The binder covers a patch of a Sel1 repeat family protein from Nitrospinaceae, made up of a helical face and the glycine-rich loop beside it. The face mixes hydrophobic side chains with serines, histidines and acidic residues. The binder is a 70-residue minibinder that meets this surface with two helices.

Target sequence: MTEDSNGLEEEILELYREPVIGSGYGNTYGEQNLVALVEKYRSLSDEGMHFMSDLVTAYSTSTDLATSYISVGVLHAIGLNDQVEKAYDWAKTQDEAASITSHFDIGKSLSDHFIKNF

Starting binder sequence: SEEKEEFIEFLIEKIKDVIKEIEEKVEKLESGEVSPEERSEIISKIEQLITLLTILLRILRRVIEEMEQQ

The two are predicted to dock like this:
Amino acid sequence: MTEDSNGLEEEILELYREPVIGSGYGNTYGEQNLVALVEKYRSLSDEGMHFMSDLVTAYSTSTDLATSYISVGVLHAIGLNDQVEKAYDWAKTQDEAASITSHFDIGKSLSDHFIKNF
Amino acid sequence: SEEKEEFIEFLIEKIKDVIKEIEEKVEKLESGEVSPEERSEIISKIEQLITLLTILLRILRRVIEEMEQQ
């Protein structure tokens, strides 16, 4: 049946925050968090995928750029191009639009480079 | 490979952009025309930019090492 949404949300949030142990770099925020989030998404039921895509979409329009640029990368990797465009549209309304869109460019490029279709 | 070289060029360009943004925010701190609250916010943004810079440098090193193993 469906996954417990409170437990799933916490699992997803943890993937944003925690460094990946054993990478050889110690603290590996960024591309490894992106990979872990995409792998989590692909492991979920259809209901879990819907829940996660809504959560990541909500995080993609945040001035907390560490969270939002990774979220844009995830949306890009899972094929939600309309949501990526909406995040960029939101970014262009912000005072620091150039900085935010540059961060989003990084997220998309990391997705393109480190995420492979399986 | 050509794709890795293009990615390296992208990373270097973004690293330069982040460094320039840090410089601009430091100059704003030097100006003395910011409130204590604004100063705290600018410092926090600089810390976030330094974190991103560190991530980009780590990725750049990794991609260069991968290319040299080819």

All structures and outcomes here are computed, and none is measured by experiment. Each design makes one replacement in the parent sequence, meaning the best binder so far, and is compared with it. The parent changes only when a replacement is carried forward.

## Design 1: D17K

If the binder undergoes D17K, its complex with the target is predicted to form far less readily. D17, in binder helix 1, only grazes target S102, and the variant has no reliable placement on the target. So faint a contact explains little, though reversing the charge may disturb the binder's nearby K14, which pairs with target D105.

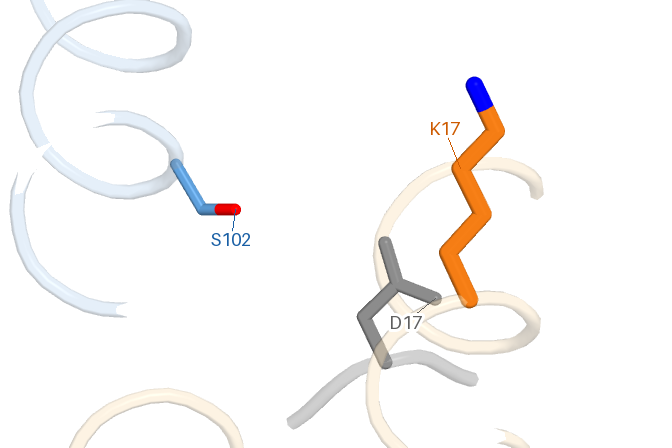
D17K near target S102, with the old side chain in gray, the new one in orange and target residues in blue. Dashes in these pictures mark polar contacts in a single prediction; some don't hold up in repeat predictions, and the text doesn't count them.

## Design 2: F10P

Against the parent sequence, F10P is predicted to give a much poorer binder. The F10 ring in helix 1 rests on target I106 and S109, whereas the proline variant cannot be positioned with confidence. Proline removes the ring and lacks the backbone NH that a helix needs, so both packing and helix shape may suffer.

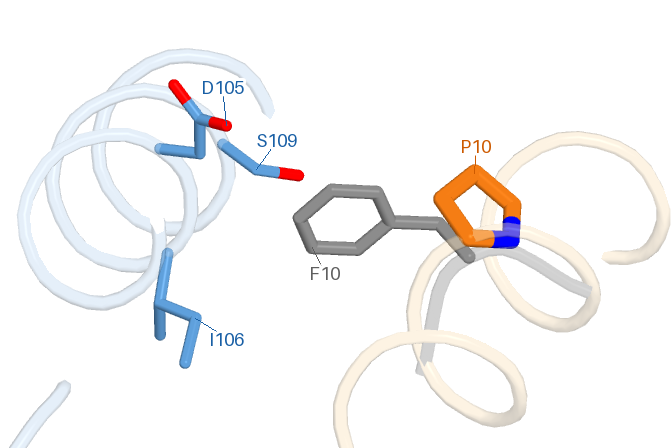
F10P, laid onto the earlier design's pose, with target D105, I106 and S109.

## Design 3: L56Q

The computed effect of L56Q is strongly unfavorable for binding. L56 reaches from binder helix 2 to target I106, and with glutamine no dependable binding arrangement emerges. A polar amide is probably a poor partner for isoleucine, which offers it no hydrogen bonds.

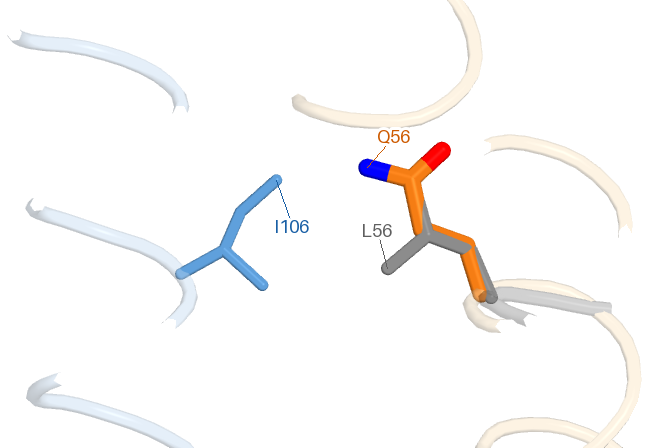
L56Q, laid onto the earlier design's pose, beside target I106.

## Design 4: K14T

K14T likely makes the binder far looser than the parent sequence, as modelled. K14 in helix 1 hydrogen bonds to target S102, forms a salt bridge with D105 and lies against I106. The threonine variant has no trustworthy pose. Lysine's hydrocarbon stem and charged tip suit this mixed surface, and short, neutral threonine presumably substitutes for neither.

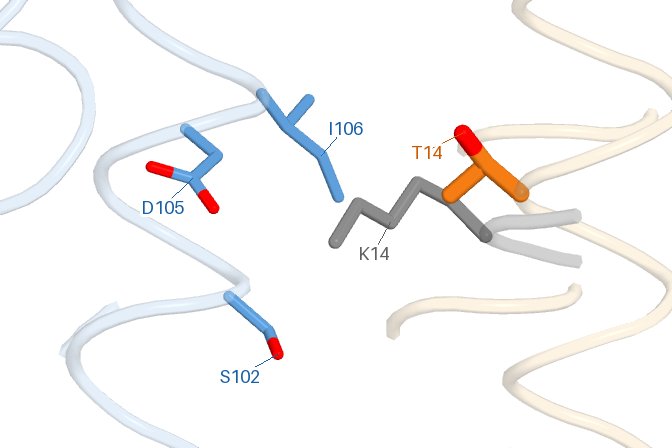
K14T with target S102, D105 and I106.

## Design 5: R58I

The prediction flags R58I for a large affinity loss. At this stage R58, in helix 2, only brushes target T28, and the isoleucine variant's placement is uncertain. That light touch does not account for the result, although arginine's length and charge may matter near the target's loop.

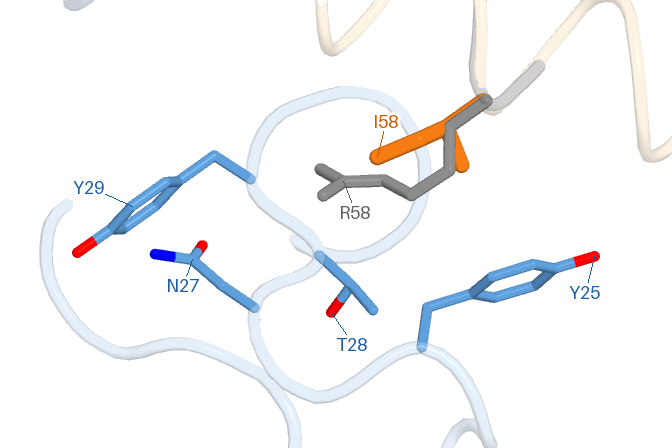
R58I, laid onto the earlier design's pose, with target Y25, N27, T28 and Y29.

## Design 6: E21D

With E21D, the complex is expected to form less readily. E21 in helix 1 lies against target S99 and hydrogen bonds to it, while D21 hardly reaches it. Binder I55 also loses its packing on target Y29. Aspartate keeps the charge but is one methylene shorter, which suggests that reach matters here.

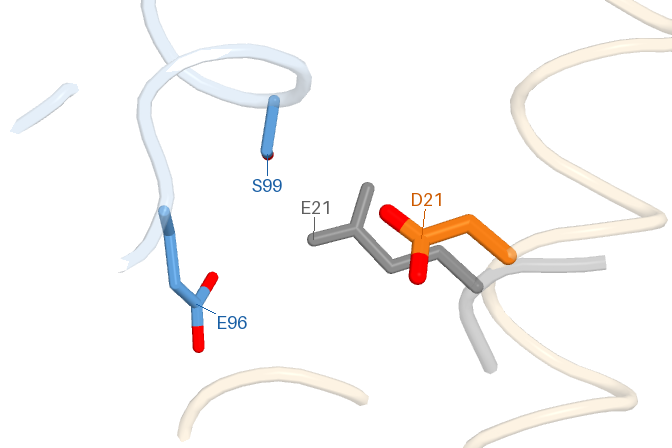
E21D with target E96 and S99.

## Design 7: L56I

Compared with the parent sequence, L56I is predicted to be a much poorer binder. Leucine meets target I106, but its isomer yields no convincing pose. Isoleucine is just as hydrophobic and branches closer to the backbone. Since glutamine also fares badly, the position seems to need leucine's shape as well as its nonpolar character.

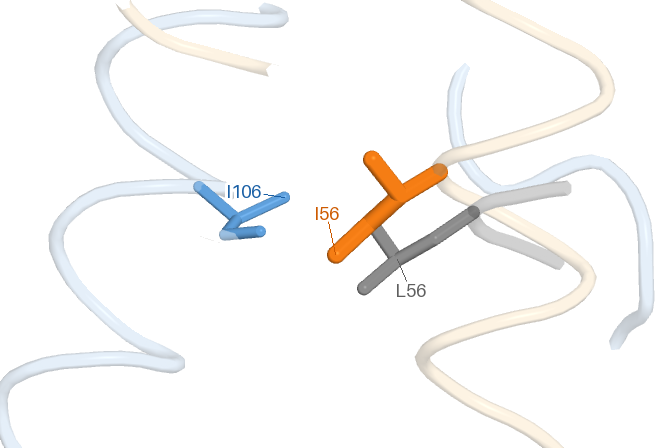
L56I beside target I106.

## Design 8: S44K

The modelled effect of S44K is favorable for binding. Neither serine nor lysine at this helix 2 position keeps a steady contact with the target, so contacts do not explain the gain. Lysine favors helices more than serine does and might complement the target's overall negative charge, but both ideas are conjecture. S44K is carried forward.

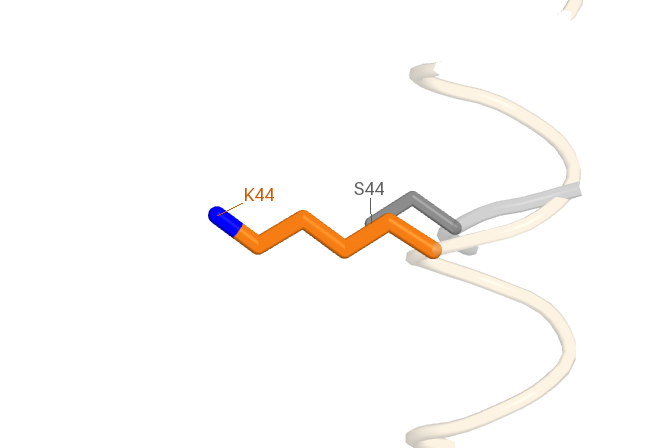
S44K, with no target residue close enough to be drawn.

## Design 9: T54I

T54I likely leaves the binder neither tighter nor looser in the prediction. Position 54 in helix 2 has no persistent target contact with either side chain. Added hydrophobic surface presumably earns little when it has nothing to settle against, and the parent sequence keeps T54.

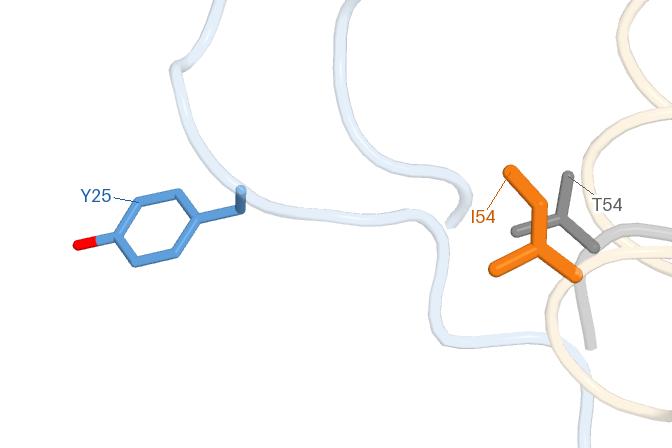
T54I near target Y25.

## Design 10: K14Q

K14Q is flagged for a predicted loss of affinity. Glutamine retains lysine's hydrogen bond to target S102 and its packing on I106, but the salt bridge with D105 disappears. The setback is milder than with threonine, which suggests that a long polar side chain does part of the job and positive charge supplies the rest.

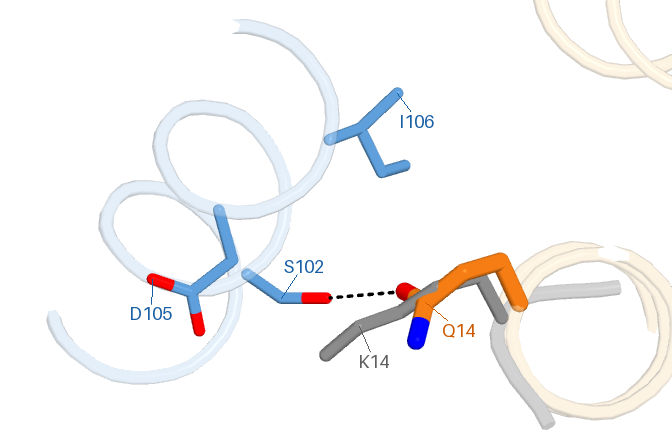
K14Q with target S102, D105 and I106.

## Design 11: V63T

If the binder takes on V63T, the complex is predicted to form more readily. V63, late in helix 2, skims target H113, while T63 has no lasting target contact. No new interaction explains the gain, though a hydroxyl in place of a methyl may suit a position at the edge of the interface. V63T joins S44K in the parent sequence.

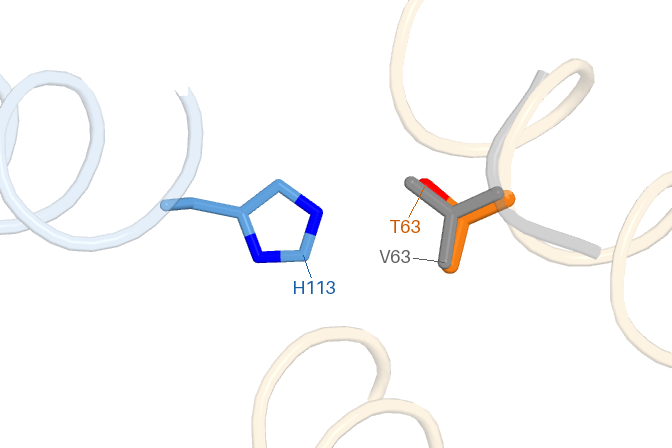
V63T near target H113.

## Design 12: R58K

Against the parent sequence, R58K is predicted to bind much more poorly. In the current parent, R58 forms a salt bridge with target E31. K58 loses it and only glances off target Y29, although binder F7 gains packing on target F114. With isoleucine also unfavorable, the position appears to need arginine's longer reach and broad guanidinium group, beyond positive charge alone.

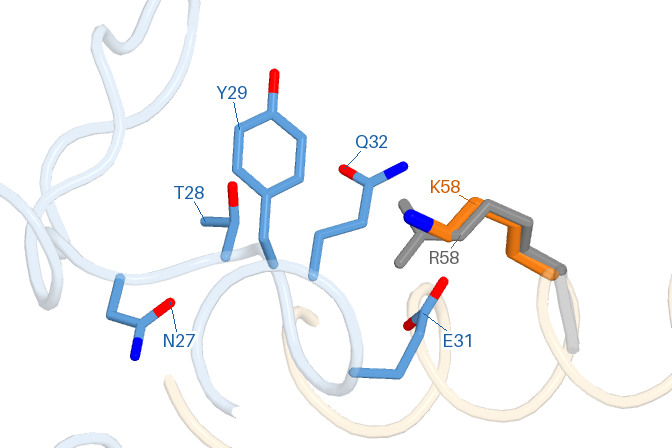
R58K with target N27, T28, Y29, E31 and Q32.

## Design 13: Q48M

For Q48M, the computed effect on binding is strongly unfavorable. Q48 in helix 2 hydrogen bonds to target D64, and the methionine variant finds no secure placement. Methionine is similar in length but cannot donate a hydrogen bond, so the amide is probably what this polar site rewards.

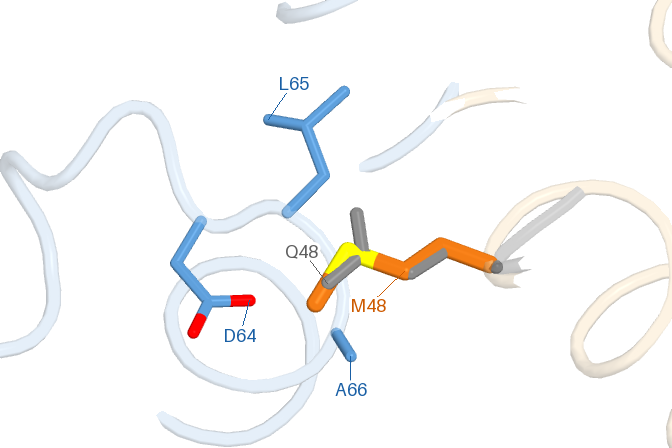
Q48M, laid onto the earlier design's pose, with target D64, L65 and A66.

## Design 14: F7T

F7T likely makes the binder much looser, according to the prediction. F7, early in helix 1, packs against target H113, while the threonine variant cannot be placed reliably. A small polar side chain probably cannot replace the broad surface that phenylalanine offers the histidine ring.

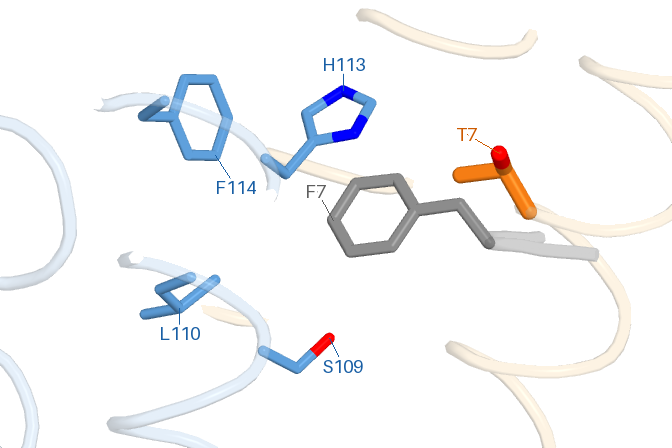
F7T, laid onto the earlier design's pose, with target S109, L110, H113 and F114.

## Design 15: I59M

The computation flags I59M for a large drop in affinity. I59 in helix 2 nestles against target E31 and F114, and methionine leaves the binder's position in doubt. Both are hydrophobic, so the longer, more flexible chain may fit less well than compact isoleucine.

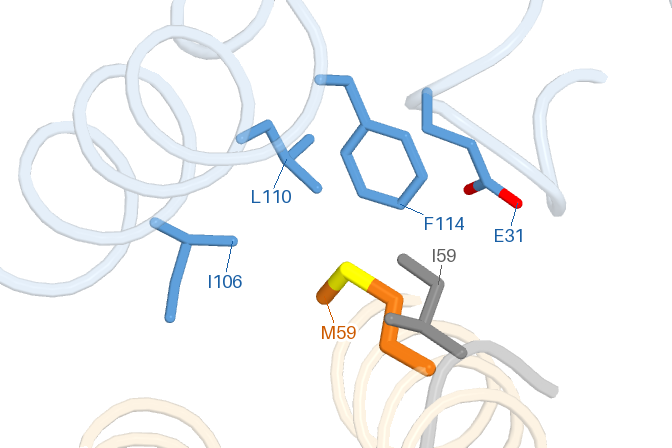
I59M with target E31, I106, L110 and F114.

## Design 16: I59L

With I59L, the complex is expected to form far less readily. Leucine still meets target E31 and F114, and binder T54 even gains packing on target Y25, so the contacts do not explain the loss. Together with methionine, this suggests that isoleucine's branching near the backbone matters. Touching the same partners need not mean fitting them equally well.

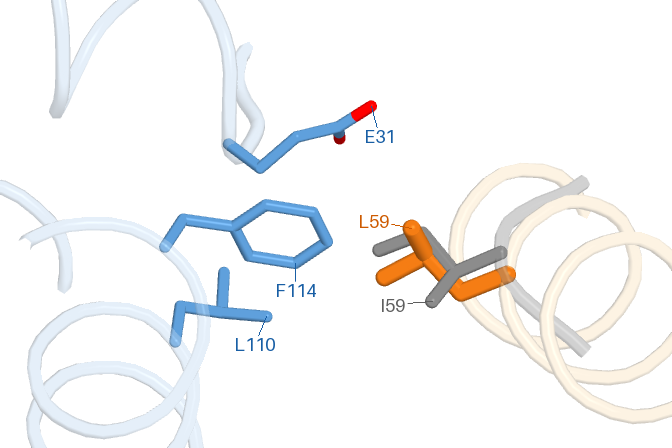
I59L with target E31, L110 and F114.

## Design 17: F7Y

Relative to the parent sequence, F7Y is predicted to be a poorer binder. Tyrosine keeps the packing on target H113. Elsewhere, binder E21 gains a hydrogen bond to target H103, while binder F10 loses its packing on target I106. Keeping a ring costs less than threonine does, but the extra hydroxyl may shift how helix 1 sits.

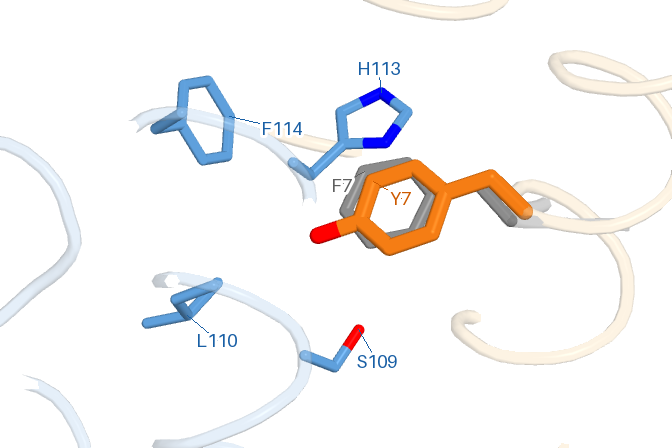
F7Y with target S109, L110, H113 and F114.

## Design 18: T51N

The predicted effect of T51N is favorable for binding. T51 in helix 2 leans on target Y29. N51 instead lies against target I21 and T28 and hydrogen bonds to the backbone of G26. Glycine leaves its backbone accessible, and asparagine's amide suits such a partner, which plausibly explains the gain. T51N is carried forward alongside S44K and V63T.

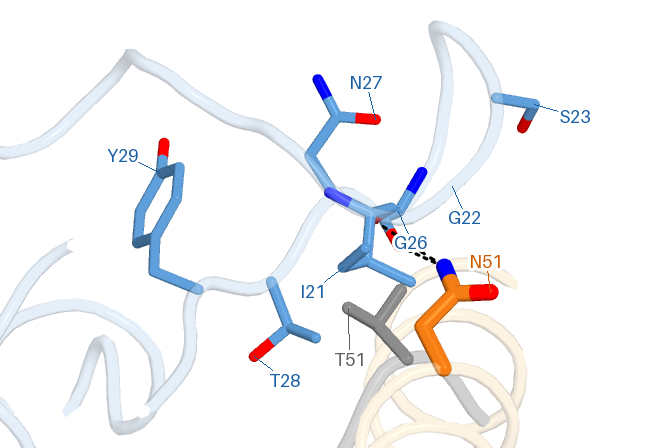
T51N with target I21, G22, S23, G26, N27, T28 and Y29.

## Design 19: I55F

I55F likely makes the binder far looser than the parent sequence, as modelled. I55 in helix 2 fits against target I21, Y29 and G30. Phenylalanine keeps G30 but exchanges I21 and Y29 for E31 and L110. The ring seems too bulky for isoleucine's place against the loop, and its new partners apparently do not compensate.

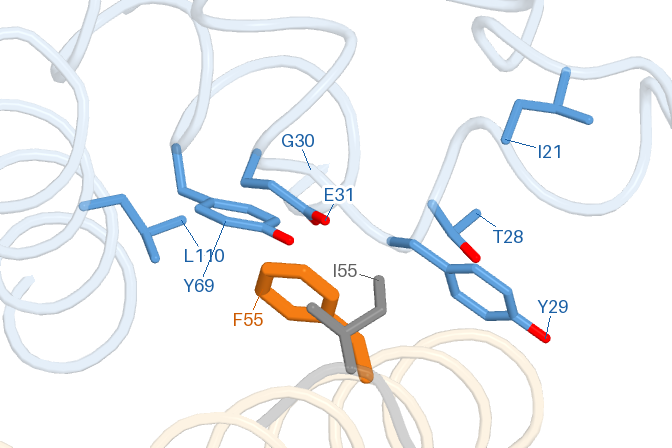
I55F with target I21, T28, Y29, G30, E31, Y69 and L110.

## The resulting binder

The best design overall combines S44K, T51N and V63T. It is predicted to bind far better than the starting sequence, and its interface is modelled with confidence.

Final binder sequence: SEEKEEFIEFLIEKIKDVIKEIEEKVEKLESGEVSPEERSEIIKKIEQLINLLTILLRILRRTIEEMEQQ

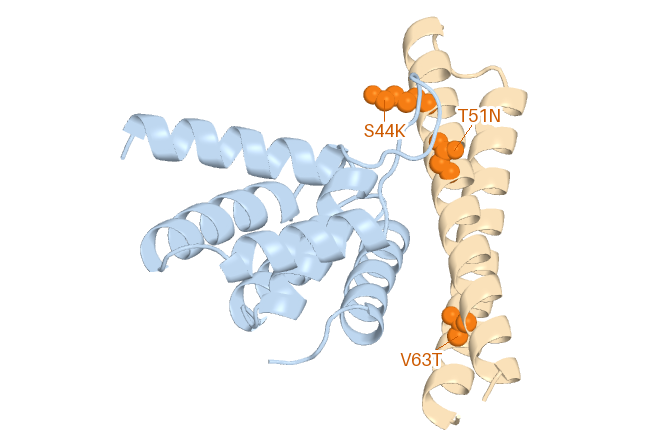
The whole final complex, with the target in pale blue, the binder in pale orange and the side chains that differ from the start as orange spheres.

## What this target wants

On the target's helical face, the predictions favor nonpolar side chains of particular shapes: binder F7 on H113, F10 on D105, I106 and S109, L56 on I106, and I59 on E31 and F114. Binder I55 extends this packing to the target's loop at I21, Y29 and G30.

Around that core they favor long charged side chains. Binder K14 reaches target S102, D105 and I106, E21 hydrogen bonds to target S99 and H103, and R58 pairs with target E31. Binder K25 also pairs with target E96, though no replacement tests it.

Along the loop they favor polar groups that can meet backbone. Binder N51 and the untested E47 hydrogen bond to target G26, while Q48, earlier partnered with target D64, now bonds to the backbone of N27. Off the interface, binder K44 and T63 are preferred for reasons the contacts leave open.

The predictions argue against shortening or neutralizing the charged contacts, lysine at binder position 17, proline at 10, methionine at 48 and an aromatic ring at 55. They also discourage conservative-looking replacements such as F7Y, L56I, R58K and I59L, because this surface appears to select for exact shape and reach as much as for chemical class.